# Reading the interface between a minibinder and a Lactobacillus transcription regulator

Target sequence, a transcription regulator from Lactobacillus or possibly one domain of it: MRKLTTYEILRKELTRGIITKYSVTQFCKATGMSRGVFYNTYTGLTDLFCKSIQAEIKTHFREYGDCQSNKLIFAFLRQIGNDRLFYTNIYRLTRKKHTTHICNQINRTLFTEMQKYLFNSDYSNKHIKSMTNILLAHITNWIDHGCDAHVLDVYTDVAIILPKQKDC

Starting minibinder, 66 residues: MSPKDRLEFAAVEALQLIGEVMTRHGNSNPADIHAALKKFLREVSQTPPDEQPAFVDAAIAVLRAA

Predicted structure:
């Protein structure tokens, strides 16, 4: 029997239903992690959530980094939509106190991955940052509405601002 | 890959081809391209579910020939 990773356990915890409260104590019980180990690794729940999402972004770009930009971006959006309960629960759990912090950290990671993906392109860092900001704004709005829009509709709303196809 | 996945990626291919064809024929206006993409998606949604894969595949074939 393979042990679940920390982020697999978090996903399982946050996809059981609509979640309005969650605690470090609950996470430590679910993982078998002590509170000491938790705080040595994370500054709190928001940091745990942020690092989980950052890890998913990095994994996505590693897996799709050789694909055309339309496939990379659509697959990214579809992954979010397929996991909507996870993302909407995180959004709900963080929106009152920490939304700006988690959004800034996610933005930095997505921007860094976009820069790496567009390494050989003629796009400036300012242009890549603008693409990243627009993409994240559409994703955040989609999550705020419970991911109720069809993923293809979300894709068409961002498609014209995406980078043109890169050569592989 | 599931039939739903195949349909969605085929639709993404068609959407890209629409933009490319429009640009090749002298229209790179973002609003016009966006409207064409939305029109295509409406046409797919109005197609019976069991016929949607054939509709998208036929659209790809036409767009590649354009």
């Amino acid at each position: 029997m393979r042990k679940l990773t920390t982020y697999e356990i978090l996903r399982k915890e946050l996809t059981r239903g609509i979640i309005t409260k969650y605690s470090v104590t609950q996470f430590c019980k679910a993982t078998g992690m002590s509170r000491g180990v938790f705080y040595n690794t994370y500054t709190g729940l928001t940091d745990l959530f942020c690092k989980s999402i950052q890890a998913e972004i990095k994994t996505h770009f590693r897996e799709y980094g050789d694909c055309q930009s339309n496939k990379l971006i659509f697959a990214f959006l579809r992954q979010i939509g397929n996991d909507r309960l996870f993302y909407t629960n995180i959004y709900r759990l963080t929106r009152k106190k920490h939304t700006t912090h988690i959004c800034n950290q996610i933005n930095r990671t997505l921007f860094t991955e976009m820069q790496k993906y567009l390494f050989n392109s003629d796009y400036s860092n300012k242009h890549i940052k603008s693409m990243t900001n627009i993409l994240l704004a559409h994703i955040t709005n989609w999550i705020d509405h419970g991911c109720d829009a069809h993923v293809l509709d979300v894709y068409t709303d961002v498609a014209i601002i995406l980078p043109k196809q890169k050569d592989c | 890959m599931s039939p739903k996945d195949r349909l969605e990626f085929a639709a993404v291919e068609a959407l890209q081809l629409i933009g490319e064809v429009m640009t090749r024929h002298g229209n790179s206006n973002p609003a016009d391209i966006h409207a064409a993409l939305k029109k295509f998606l409406r046409e797919v949604s109005q197609t019976p579910p069991d016929e949607q894969p054939a509709f998208v595949d036929a659209a790809i074939a036409v767009l590649r020939a354009a």

The site on the target is mostly helical. One stretch presents N70, K71, F74 and R78, mixing polar and basic groups with an aromatic ring. Another presents the hydrophobic surfaces of L152, Y155 and I160, along with T156 and the acidic D153 and D157. Binder helix 1 spans both stretches, while helix 2 lies along the second.

Every structure and outcome here is a computed prediction, and none comes from a binding measurement. Each candidate carries one replacement in the binder and is compared with the parent sequence, the best design up to that point.

## The surface around target L152, Y155 and T156

L37R, in helix 2, ranks about level with the parent sequence and is not kept. Leucine rests against target T156, and arginine does too, plausibly through the hydrocarbon part of its long side chain. Nearby, binder H34 and K38 come into contact with T156 as L15 leaves it.

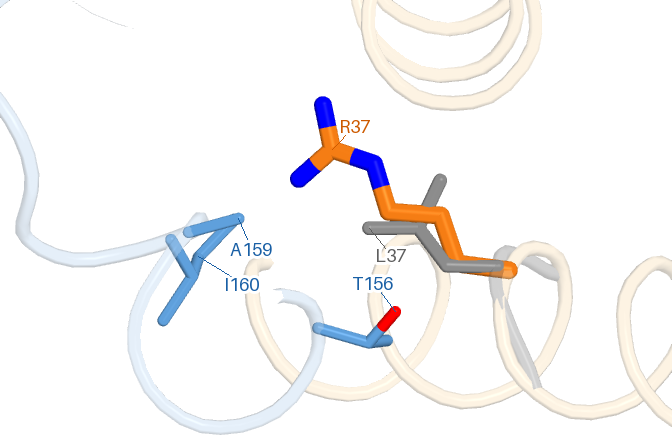
L37R beside target T156, A159 and I160, with the old side chain in gray, the new one in orange and target residues in blue. Only one of the repeated predictions is pictured each time, with dashes for its possible hydrogen bonds; some don't hold up in repeat predictions, and the text doesn't count them.

A11I, in helix 1, ranks higher, and this candidate becomes the parent sequence. Both side chains touch target L152, but isoleucine offers more nonpolar surface than alanine's methyl group and probably covers the leucine better. Binder H34 and K38 also gain contact with target T156, while L15 loses T156 and L41 loses target D153.

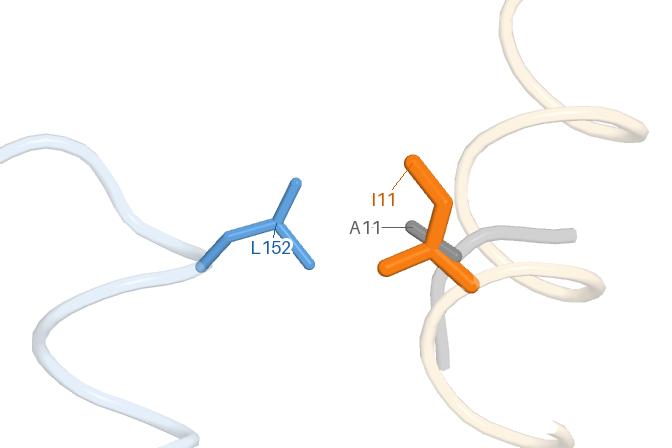
A11I next to target L152.

With L15R, the candidate ranks far lower. The parent's leucine, in helix 1, lies against the ring of target Y155. The arginine variant cannot be placed reliably on the target, so its contacts are unknown. A likely difficulty is the cost of moving a charged group out of water into a hydrophobic part of the interface.

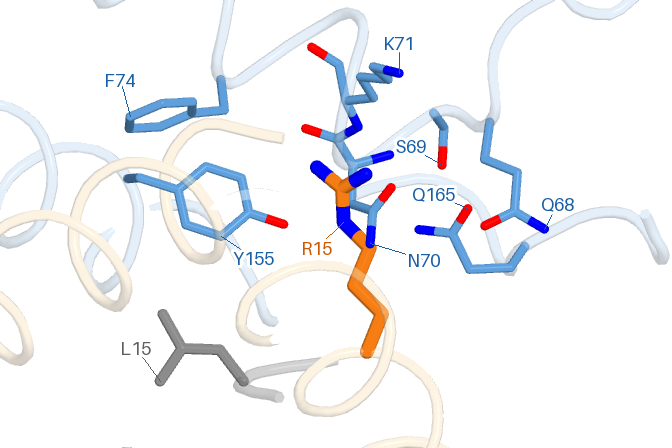
L15R laid onto the parent's pose, near target N70, F74, Y155 and Q165.

L37I also ranks far below the parent sequence. Isoleucine still meets target T156, but binder H34 and K38 no longer do. Since leucine and arginine are both accepted here, shape may matter more than hydrophobicity: isoleucine alone branches at the beta carbon, next to the backbone, which could change how helix 2 settles.

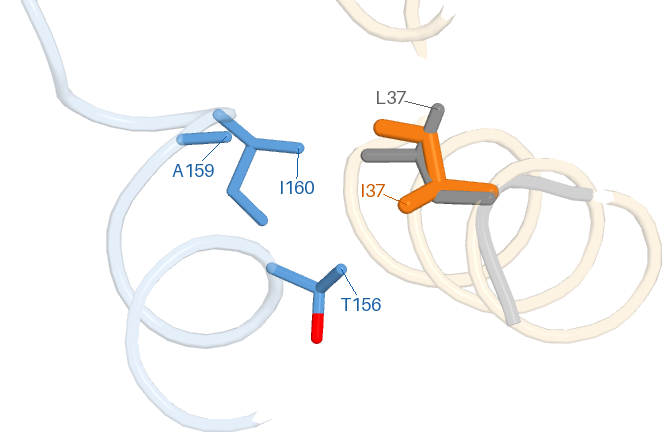
L37I with target T156, A159 and I160.

## Along helix 1, from target R78 to N70

D5V lifts the ranking and joins A11I in the parent sequence. Aspartate forms a salt bridge with target R78, whereas valine packs against that arginine, and binder F9 loses its contact with it. An exposed salt bridge can be worth little, especially when binder E8 already pairs with the same charge. Nonpolar contact with the arginine's stem may be the better use of this position.

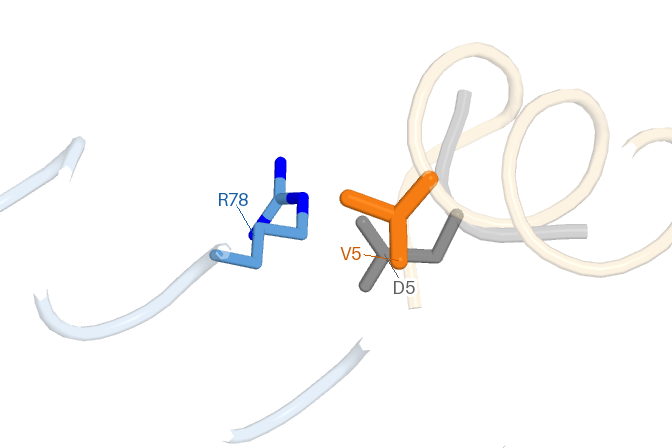
D5V beside target R78.

The L15V candidate ranks lower. Valine keeps the contact with target Y155 and adds T156. Binder K38 gains a salt bridge to target D157, but both it and H34 come away from T156. Valine is smaller than leucine and less comfortable in a helix, so it may fill the space poorly even while touching an additional neighbor.

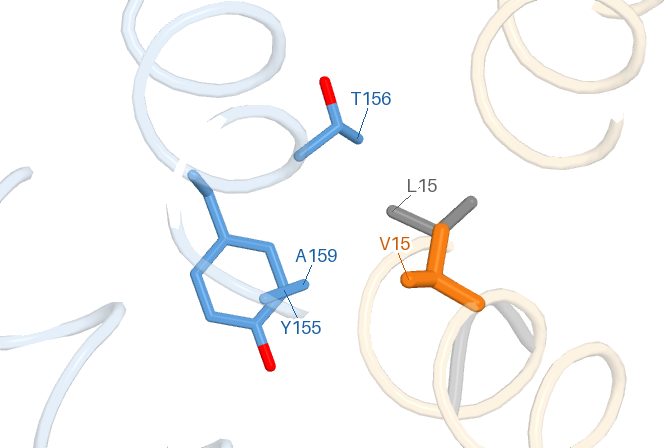
L15V with target Y155, T156 and A159.

Q16T ranks above the parent sequence and is carried forward with D5V and A11I. Glutamine both hydrogen-bonds to target N70 and lies against it. Threonine preserves the hydrogen bond and packs against Q165, in a target loop, instead. The shorter side chain has less flexibility to lose on binding, which may contribute along with the new contact.

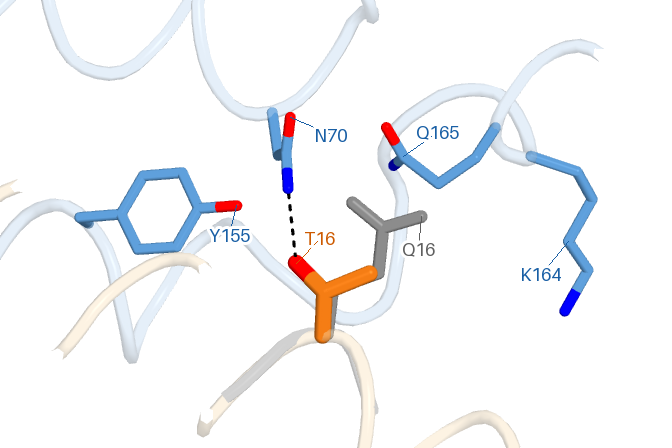
Q16T among target N70, Y155, K164 and Q165.

## The acidic patch and neighboring target L152

K38E, in helix 2, sends the ranking far lower. In the parent sequence, lysine forms salt bridges with target D153 and D157 and leans on T156. No dependable arrangement of the complex emerges for the glutamate variant. Repulsion is the natural inference, since the replacement puts a negative charge opposite an acidic patch.

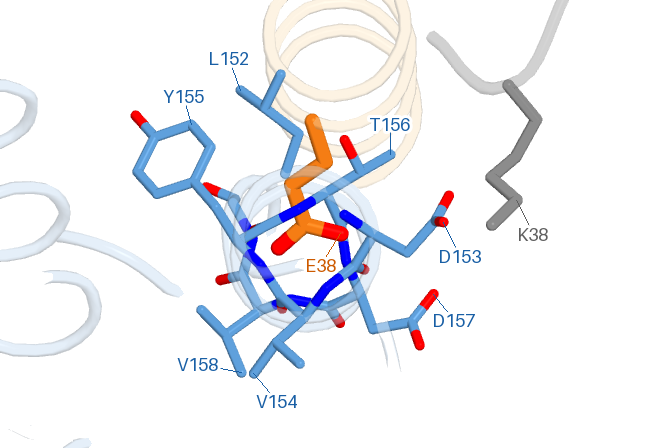
K38E laid onto the parent's pose, facing the target segment that includes D153, T156 and D157.

I11L ranks lower, so isoleucine stays. Leucine reaches the same partner, target L152, while binder P30 gains contact with target I160 and L41 loses T156. These isomers have similar size and hydrophobicity, which suggests that the placement of the branch determines the fit. The preference is the reverse of that at position 37, so neither isomer is generally superior.

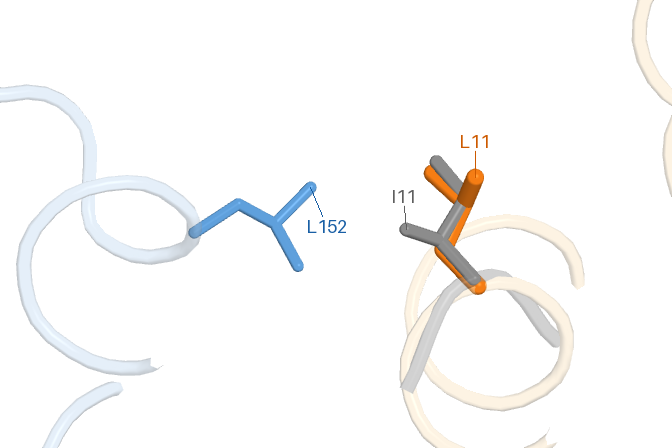
I11L next to target L152.

## Around the ring of target F74

F9Y leaves the ranking essentially unchanged and is not adopted. Phenylalanine, in helix 1, lies across target K71, F74 and A75, and tyrosine retains K71 and F74. The shared aromatic ring seems to do the useful work, with no hydrogen bond to the target appearing for the added hydroxyl.

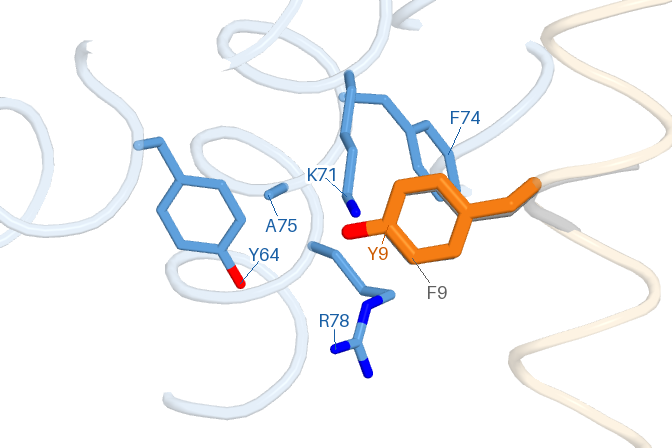
F9Y with target Y64, K71, F74, A75 and R78.

V12F falls below the parent sequence. Valine sits in the middle of the contact face of helix 1, among target N70, F74 and Y155. Phenylalanine keeps these and reaches K71, but its neighbors rearrange: binder F9 trades target K71 and A75 for R78, and V5 loses R78. New contacts from binder E8 to target H150 and from P30 to I160 do not compensate. The ring probably crowds a space suited to a smaller group.

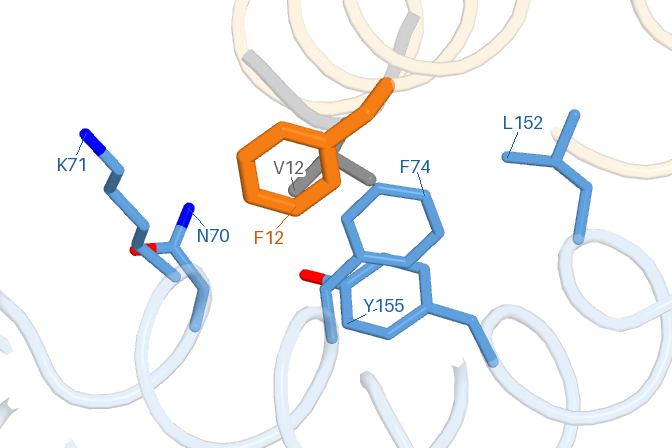
V12F among target N70, K71, F74, L152 and Y155.

## The target helix from D153 to I160

L37R, now on the parent sequence carrying D5V/A11I/Q16T, again ranks about the same, and leucine remains. Arginine maintains the contact with target T156, and binder P30 picks up target I160. Tolerance of a charge in both backgrounds suggests that the tip of this side chain can reach water.

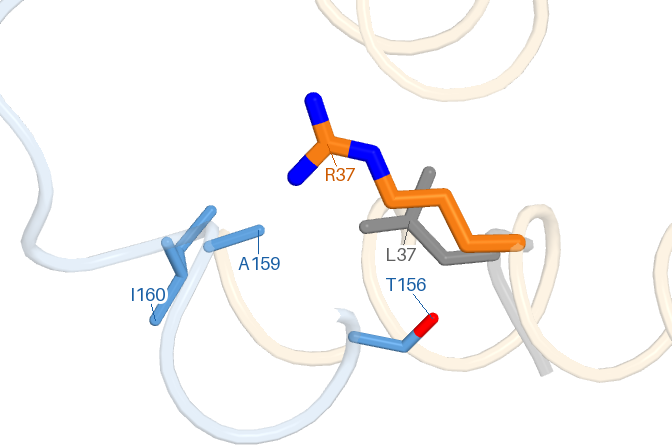
L37R in the updated parent sequence, beside target T156, A159 and I160.

L15F makes no clear difference to the ranking and is not retained. Phenylalanine touches target Y155, as leucine does, and also T156. Binder L41 loses T156, while P30 gains target I160. Taken with the arginine and valine candidates, this points to a need for a fairly large hydrophobic side chain, either aliphatic or aromatic.

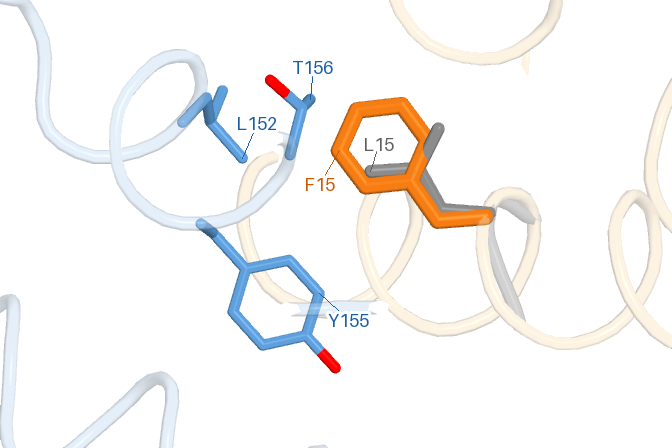
L15F with target L152, Y155 and T156.

The K38R candidate ranks on a par with the parent sequence, which keeps its lysine. Arginine holds the salt bridge to target D153 and the contact with T156, though the bridge to D157 is gone. Set beside K38E, this suggests that positive charge matters more than the exact pairing.

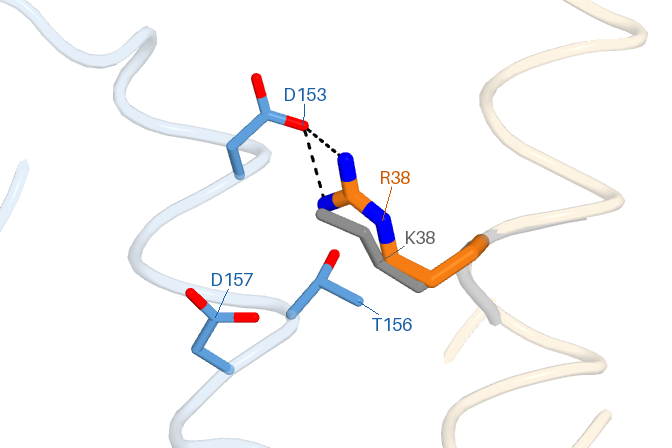
K38R facing target D153, T156 and D157.

H34V, in helix 2, lowers the ranking. Histidine hydrogen-bonds to target D157 and rests on T156, while valine gives up both and touches I160. Binder K38 also loses its salt bridge to target D153, and L41 its contact with T156. A valine side chain cannot hydrogen-bond, and its nonpolar contact apparently does not replace a polar one that may help position the helix.

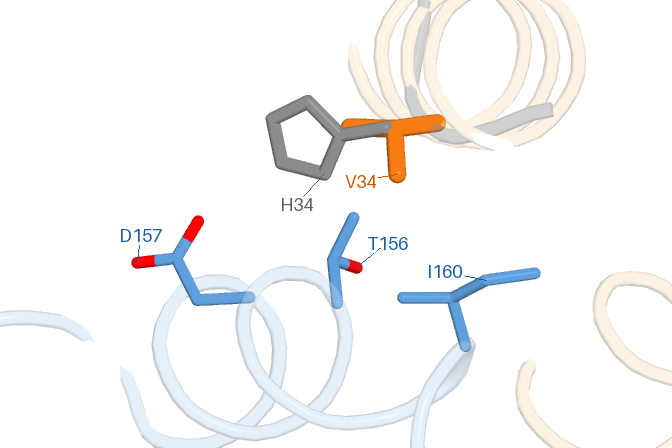
H34V with target T156, D157 and I160.

## The edges near target N70 and I160

E13L ranks lower than the parent sequence. Glutamate and leucine each only graze target N70, so the contacts do not explain the result. An effect within the binder, such as losing a favorable surface charge on helix 1, is possible.

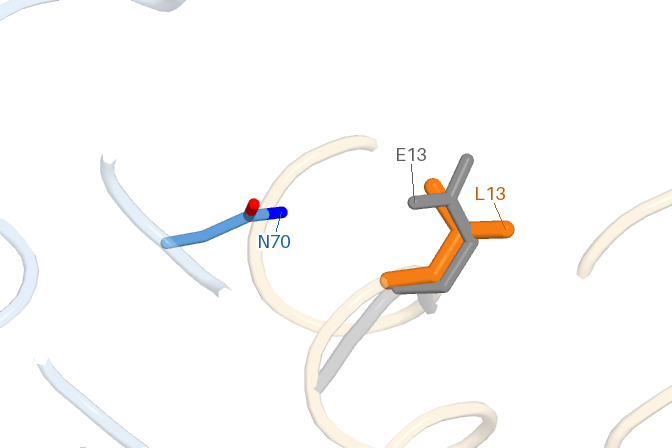
E13L near target N70.

With I33V, the ranking holds steady and the parent sequence is unchanged. Both side chains reach from helix 2 to target I160. Valine is a carbon shorter, so that extra bulk seems unnecessary for this hydrophobic contact.

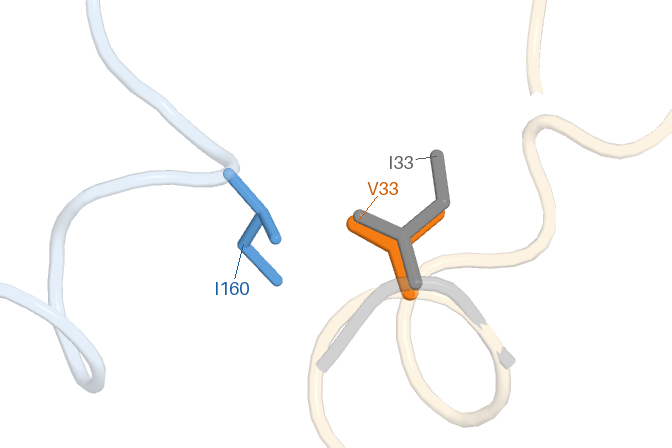
I33V next to target I160.

## Either side of target F74

E8I ranks far lower. Glutamate, in helix 1, lies against target F74 while forming a salt bridge with R78. Isoleucine keeps only the F74 contact, and the binder shifts on the target, with V5 leaving R78 and K38 leaving T156. The salt bridge probably helps fix the binder's orientation, particularly now that position 5 no longer supplies an acid.

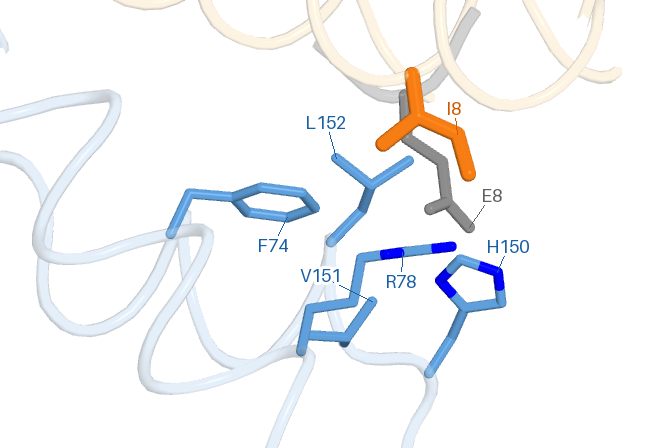
E8I among target F74, R78, H150, V151 and L152.

V12N drops far below the parent sequence. Asparagine still touches target F74 and Y155, and replaces valine's packing against N70 with a hydrogen bond. Binder T16 adds packing against N70 and a hydrogen bond to Y155, and F9 regains target R78. Extra hydrogen bonds need not help: burying a polar amide beside aromatic rings likely costs more in lost hydration than these bonds return.

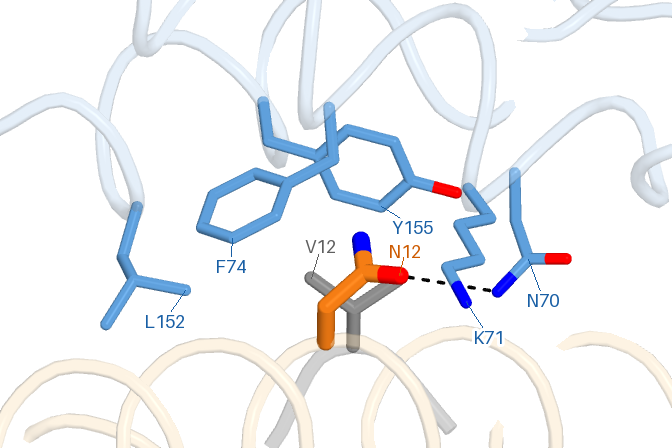
V12N among target N70, K71, F74, L152 and Y155.

## What the target wants from a binder

The best design overall carries D5V/A11I/Q16T. It ranks far higher than the starting design, and its interface is predicted with confidence.

Final sequence: MSPKVRLEFAIVEALTLIGEVMTRHGNSNPADIHAALKKFLREVSQTPPDEQPAFVDAAIAVLRAA

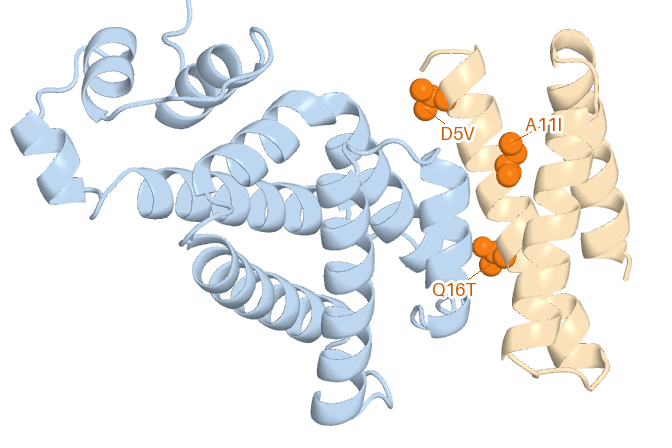
The whole final complex, with the target in pale blue, the binder in pale orange and side chains that differ from the start as orange spheres.

On helix 1, the predictions favor a hydrophobic face with closely matched shapes. That means isoleucine at 11 against target L152, a compact valine at 12 among N70, F74 and Y155, and leucine or phenylalanine at 15 against Y155. Either phenylalanine or tyrosine serves at 9, over target K71 and F74. At one end of this face, binder E8 pairs with target R78 while V5 packs against it. At the other, binder T16 hydrogen-bonds to target N70 and touches Q165.

On helix 2, they favor partners for the target's acids: histidine at 34 to hydrogen-bond with D157, and lysine or arginine at 38 to pair with D153. Position 37 accepts leucine or arginine against target T156, and position 33 accepts isoleucine or valine against I160. Binder L41 contacts target L152, D153 and T156, but its alternatives are untested.

The replacements most strongly disfavored in the predictions are arginine at 15, asparagine at 12, isoleucine at 37, a reversed charge at 38 and isoleucine in place of the acid at 8. Also disfavored are a bulky ring at 12, valine at 15 or 34, and leucine at 11 or 13.